# A nanobody against a Sarcina acyl-CoA thioesterase

The target was an acyl-CoA thioesterase from an unclassified Sarcina, possibly a single domain of the protein. The site combined one face of a helix near its N-terminus with nearby loops.

Target sequence: MIEEEMMLKETVIQKANAFSAYNHIEMTVVKKDYAEVRLELVPESMNFRGTVHGGAYFTMADMCSGIVCRTDGRSYATQHASVEYLRAADGGVLTGRGRVIHRGRTSCVVEVRITTEEDKLVFIGTFQFACIGDKTKMVLPH

Starting nanobody: QVQLVESGGGLVQAGGSLRLSCAASGSLSNIVYTGWYRQAPGKQRELVAAITSNGETVYADSVKGRFTLSRDNAKNTVYLQMNSLKPEDTAVYYCNVWKRDSYWGQGTQVTVSS

Predicted starting complex, target first:
Amino acid sequence: MIEEEMMLKETVIQKANAFSAYNHIEMTVVKKDYAEVRLELVPESMNFRGTVHGGAYFTMADMCSGIVCRTDGRSYATQHASVEYLRAADGGVLTGRGRVIHRGRTSCVVEVRITTEEDKLVFIGTFQFACIGDKTKMVLPH
Amino acid sequence: QVQLVESGGGLVQAGGSLRLSCAASGSLSNIVYTGWYRQAPGKQRELVAAITSNGETVYADSVKGRFTLSRDNAKNTVYLQMNSLKPEDTAVYYCNVWKRDSYWGQGTQVTVSS
């Protein structure tokens, strides 16, 4: 599957994903086993202290990891996530970058890192997915 | 769980029009999108157009402005109106429903002669 087709298919899925749009998260890069998402921070992204809400980081990472796992053409459901909130941020643009750590017959594990415009690491998470579709359709990188 | 019946393919001269239909039946709750893919000989299957459960449409750049996707919810049917057809639109067109996994129709041949 070429990168343009991956991007187009994910665009359709994300247009059905009202929660991500509500949170101002957009997909910017999709390729095999990798994705980037972008969050332009707005006042609604902030907690009561005026820094990025922990839920905003998590929503961004959950979206990014979901995109990454689907790049093999299969369907997935989230089973587990472990996350670390590393630094506060209070404005600008966040970039989330997800990559496959492990892809098996029935599972996929994705790491997501979120950075500020100054390349400060603010969040890291590991997301575990179960394959819920045809497991024989997995396409491995060459 | 989902059955798809395509119709409307055929042979048409360049510049002509066709309308494809895809009627869906079975377990239709929680569909994420319904759409059309196409596959030309020797090429990968590619997304042509899709409509989401909330009514938003997406088109491949190669068909924008020429193809229009619509939906009749009462009949559980999506339509692909294909105008200004070109020889490069020649392919087997597949209806697709995605709701946890993909469901596919059998495909309908569209042939555009010059």

Residues are numbered sequentially along each chain, not by an antibody scheme. All structures and effects on binding were computational predictions, and none was measured.

At the start, the nanobody's Y33 in CDR1 lay against the target's V12 and I13, while CDR2 covered the helix from L8 to A16. CDR3 reached the target's loops at S75 and I132 to D134. Each variant was compared with the parent sequence, meaning the best design up to that point.

## CDR3 and CDR1

Think of the first mutation, S102D, as a predicted upgrade to binding. The CDR3 serine had made no steady contact, whereas the aspartate formed a salt bridge with the target's K9, and the binder's W98 also came to rest on I13. A negative charge within reach of a lysine was the likely source of the gain. This variant became the parent sequence.

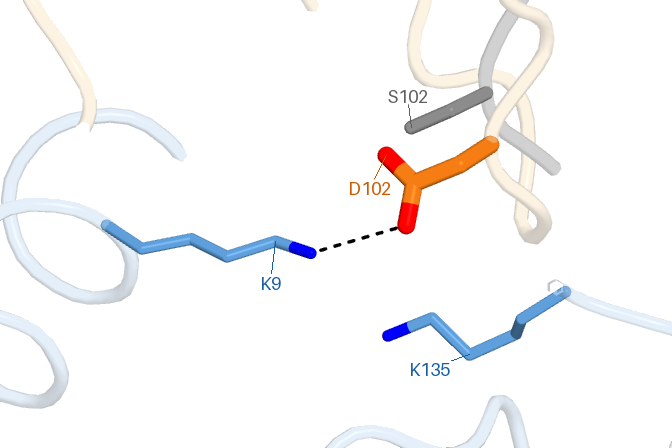
S102D beside the target's K9 and K135, with the old side chain in gray, the new one in orange and target residues in blue. These views use one predicted model apiece and draw its polar contacts as dashes; some don't hold up in repeat predictions, and the text doesn't count them.

As a result of N30G and R100T together, predicted affinity increased. Position 30 had no steady contact either way. T100 kept the arginine's backbone hydrogen bond to the target's S75 and packed against I132, a contact the arginine had lost in the previous step. The binder's D102 gained a salt bridge with K137, while L47 lost its hydrogen bond to E5 and V58 left L8. A compact threonine may have suited the loops, though the two mutations were not separated. Both were carried forward.

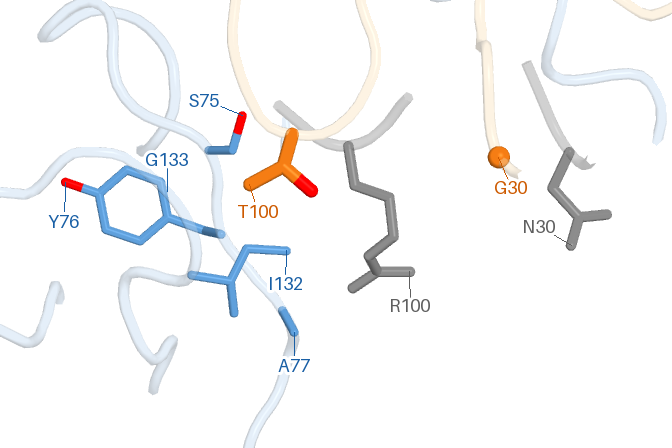
R100T and N30G, with the target's S75, I132 and G133.

## CDR1, CDR2 and the target's helix

In the Y33R variant, predicted binding was greatly diminished. The tyrosine had by now been lying across the target's K9, V12 and I13, and with arginine the complex could not be modelled with confidence. An aromatic ring offers a broad face to nonpolar side chains; arginine probably covered them poorly while bringing positive charge near K9. The tyrosine stayed.

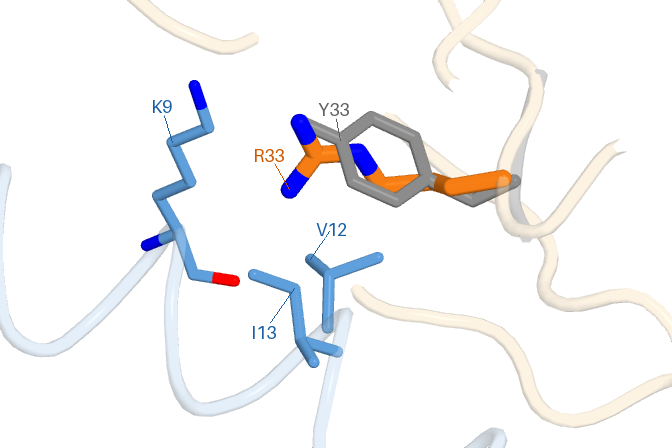
Y33R laid onto the parent's pose, with the target's K9, V12 and I13.

When S53N, T57I and W98L were introduced, what we saw was tighter predicted binding. Position 53 only grazed the target's A16 before and after, and position 57 lost a faint contact with K15. W98 had touched both K9 and I13, while leucine kept only I13, a natural nonpolar partner. In the framework, L47 regained its backbone hydrogen bond to the target's E5, although E46 came close to that same negative charge. The contacts did not single out a cause. All three mutations entered the parent sequence.

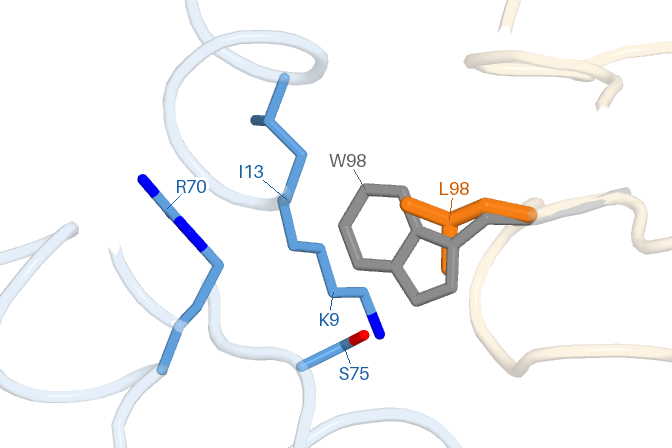
W98L, with the target's K9, I13, R70 and S75.

Think of Y59L with D101N as a roughly neutral change for predicted binding. Y59 had only brushed the target's L8, so the leucine's lack of steady contact probably cost little. N101 packed less against D134 than the aspartate had, but kept the contact with G133 and the hydrogen bond to the D134 backbone. Asparagine is nearly the same shape as aspartate, which suggested that geometry mattered more than charge here. The parent sequence was retained.

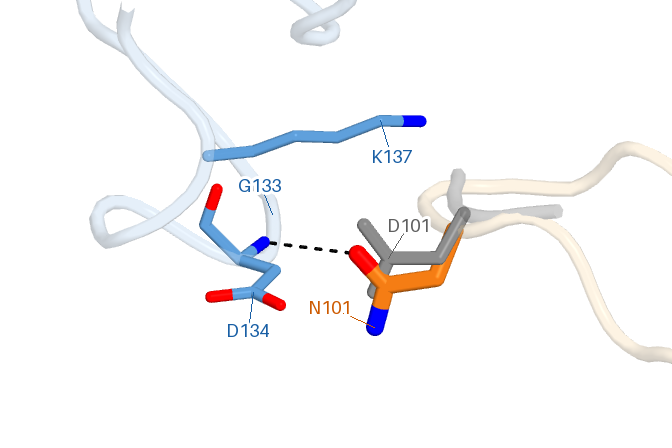
D101N, with the target's G133, D134 and K137.

As a result of E56W, L98W and D101N, computed affinity decreased. W56 lay against the target's K15 as the glutamate had, but offered the lysine no opposite charge, and the binder's V58 lost its hold on K15. W98 touched R70 as well as I13. N101 kept its hydrogen bond and packed on D134, but not G133. Since D101N had been tolerated in the previous variant, one or both tryptophans were the likelier cause. None of these mutations was kept.

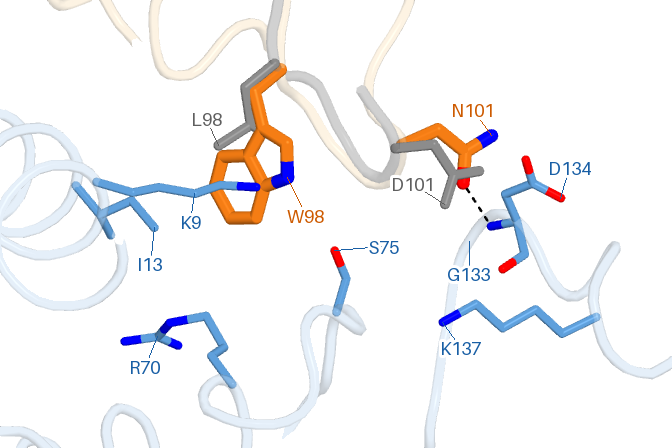
D101N and L98W, with the target's I13, R70, G133 and D134.

In the variant carrying A50L and L98I, predicted binding was sharply diminished, and no reliable arrangement of the complex emerged. A50 had sat against the target's V12, and L98 against I13. Leucine may have been too large for the alanine's place, or isoleucine's branch near the backbone may have spoiled the fit at 98. Both were discarded.

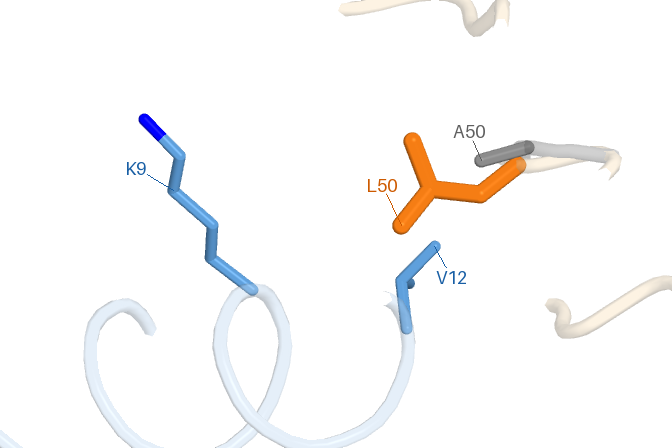
A50L laid onto the parent's pose, with the target's K9 and V12.

## The loop at G133 and D134, and the edge of CDR2

When L98I and D101E were introduced, we saw far looser predicted binding, with no trustworthy pose from which to read contacts. Glutamate keeps aspartate's charge but is one carbon longer, which could have upset the hydrogen bond to the target's D134 backbone. L98I had now appeared in two heavy losses, though never alone, so its share remained uncertain. The parent sequence stood.

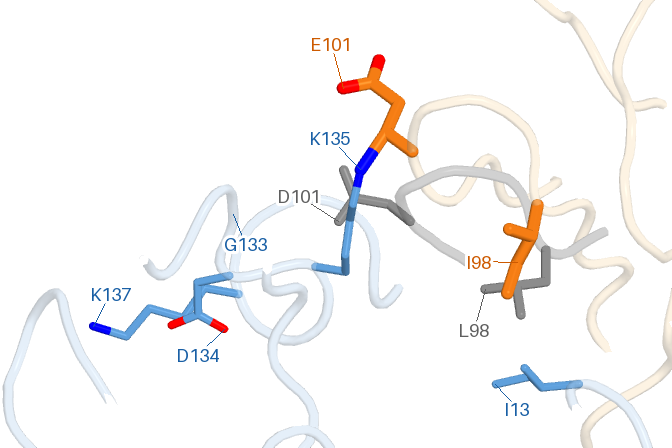
D101E and L98I, with the target's I13, G133 and D134.

Think of D101K as a predicted downgrade to binding. The lysine only skimmed the target's S75, giving up the packing on G133 and D134 and the hydrogen bond, and the binder's T100 lost I132. Placing a positive charge near the target's D134 might have seemed attractive, but the bond had been to that residue's backbone, and lysine was probably too long to take it over. The mutation was dropped.

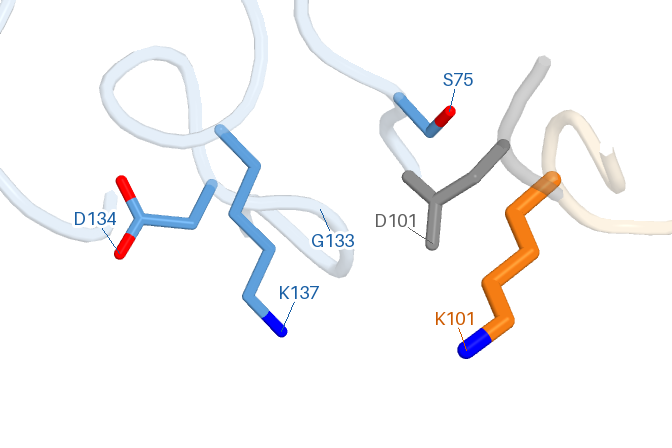
D101K, with the target's S75, G133, D134 and K137.

As a result of N53T, predicted affinity held about steady. The asparagine had made only glancing contact with the target's A16, and the threonine made no steady contact. This CDR2 position appeared too peripheral for the exchange to matter, and N53 remained.

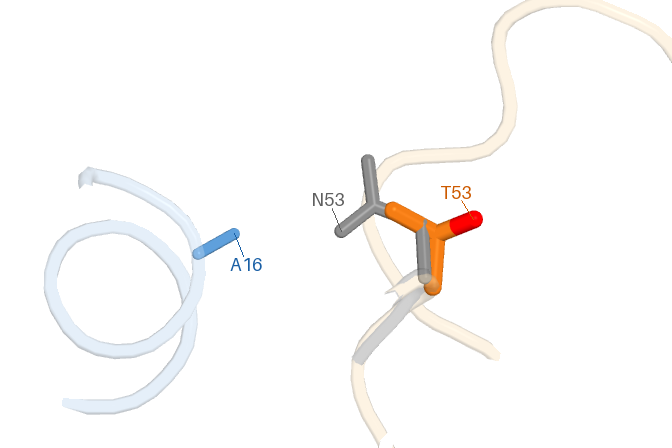
N53T, with the target's A16.

In the D101S variant, modelled binding was diminished. Serine made only faint contact with the target's S75 and G133, and the hydrogen bond to D134 disappeared. Although polar, it was probably too short. Taken with the other variants at 101, this pointed to a side chain of aspartate's or asparagine's reach, and D101 was kept.

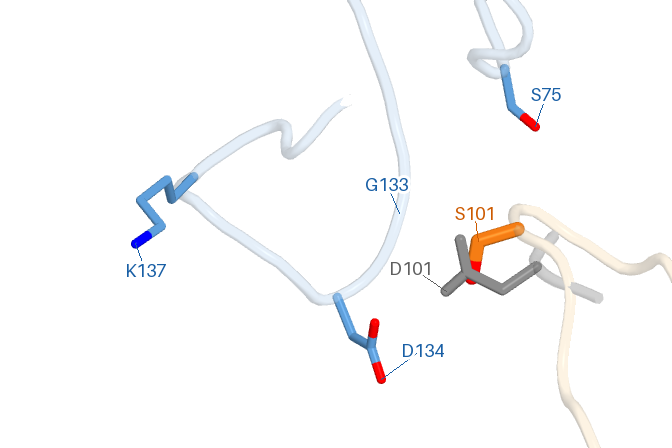
D101S, with the target's S75, G133 and D134.

## The helix around V12

When Y33D was introduced, we saw much looser predicted binding, and the nanobody could not be placed with confidence. Aspartate could in principle have paired with the target's K9, but it had little surface to offer V12 and I13. With both charges now tried, loss of the ring's packing was the simplest explanation. The mutation was not adopted.

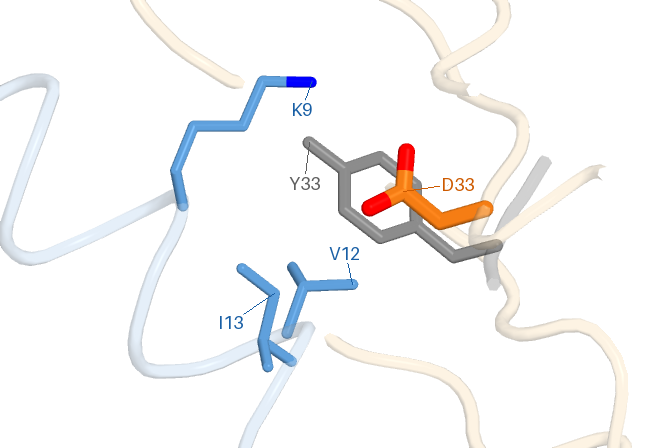
Y33D, with the target's K9, V12 and I13.

Think of Y33Q with A50E as a large predicted downgrade to binding. Both original residues had touched the target's V12, and without them the pose was uncertain. Glutamine lacked the ring, and glutamate would have put a larger, charged group against a nonpolar surface. Either could have been responsible, and neither was kept.

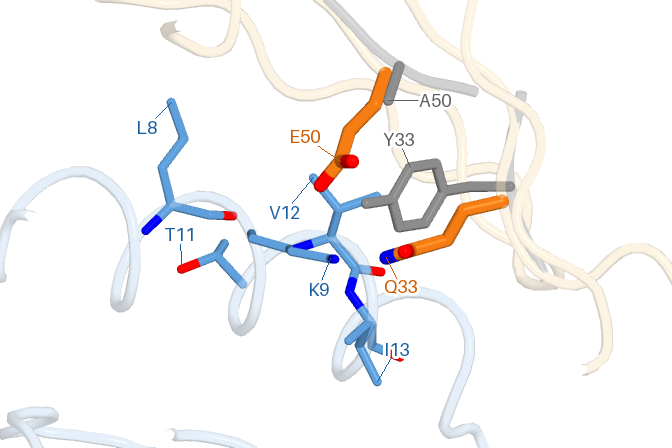
Y33Q and A50E laid onto the parent's pose, with the target's K9, V12 and I13.

As a result of A50L and Y59F, predicted affinity fell steeply. L50 reached the target's K9 as well as V12, while F59 grazed L8 just as the tyrosine had. The binder's L47 and V58 gained packing on E5 and L8, and the close approach of like charges moved from binder E46 and target E5 to binder D61 and target E4. Meanwhile, T52 lost K15, and N54 lost its hydrogen bond to the K15 backbone. Because position 59 had tolerated a bigger change earlier, the likelier reading was that leucine at 50 pushed CDR2 out of place. The parent sequence was unchanged.

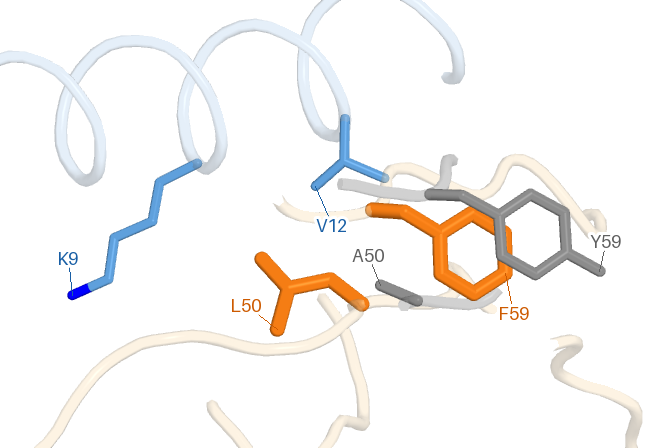
A50L and Y59F, with the target's K9 and V12.

In the variant with Y33R and T100D, predicted binding was severely diminished, again without a dependable pose. Y33 had covered the helix, and T100 had touched the target's S75 and I132. Y33R alone had already caused a large loss, so little could be learned about aspartate at 100. Both were set aside.

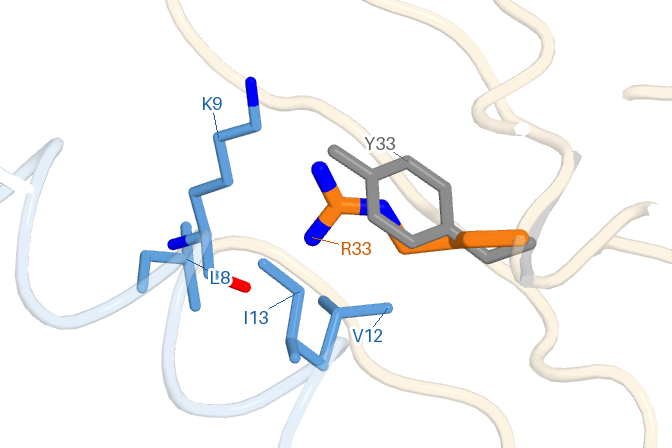
Y33R laid onto the parent's pose, with the target's L8, K9, V12 and I13.

## The whole interface

The best design carried N30G, S53N, T57I, W98L, R100T and S102D. It was predicted to bind far better than the starting nanobody, with moderate confidence in the modelled interface.

Final nanobody: QVQLVESGGGLVQAGGSLRLSCAASGSLSGIVYTGWYRQAPGKQRELVAAITNNGEIVYADSVKGRFTLSRDNAKNTVYLQMNSLKPEDTAVYYCNVLKTDDYWGQGTQVTVSS

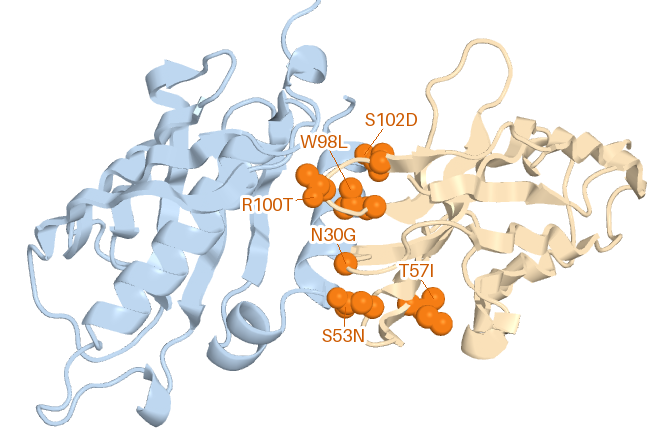
The final complex, with the target in pale blue, the binder in pale orange and side chains that differ from the start as orange spheres.

On the helix, the predictions favored nonpolar cover for the target's V12 and I13: tyrosine at binder position 33, a small alanine at 50 and, less certainly, leucine at 98. They also favored aspartate at 102 to pair with the target's K9. The binder's T52, N54, E56 and V58 held the region around K15, while 53 and 59 appeared more forgiving.

At the loops, they favored aspartate or possibly asparagine at 101, bonded to the target's D134 backbone, with threonine at 100 fitting against I132. They argued against charged replacements for Y33, larger residues at 50, and side chains at 101 longer or shorter than aspartate. Isoleucine at 98 also warranted caution, though it was only tried alongside other mutations.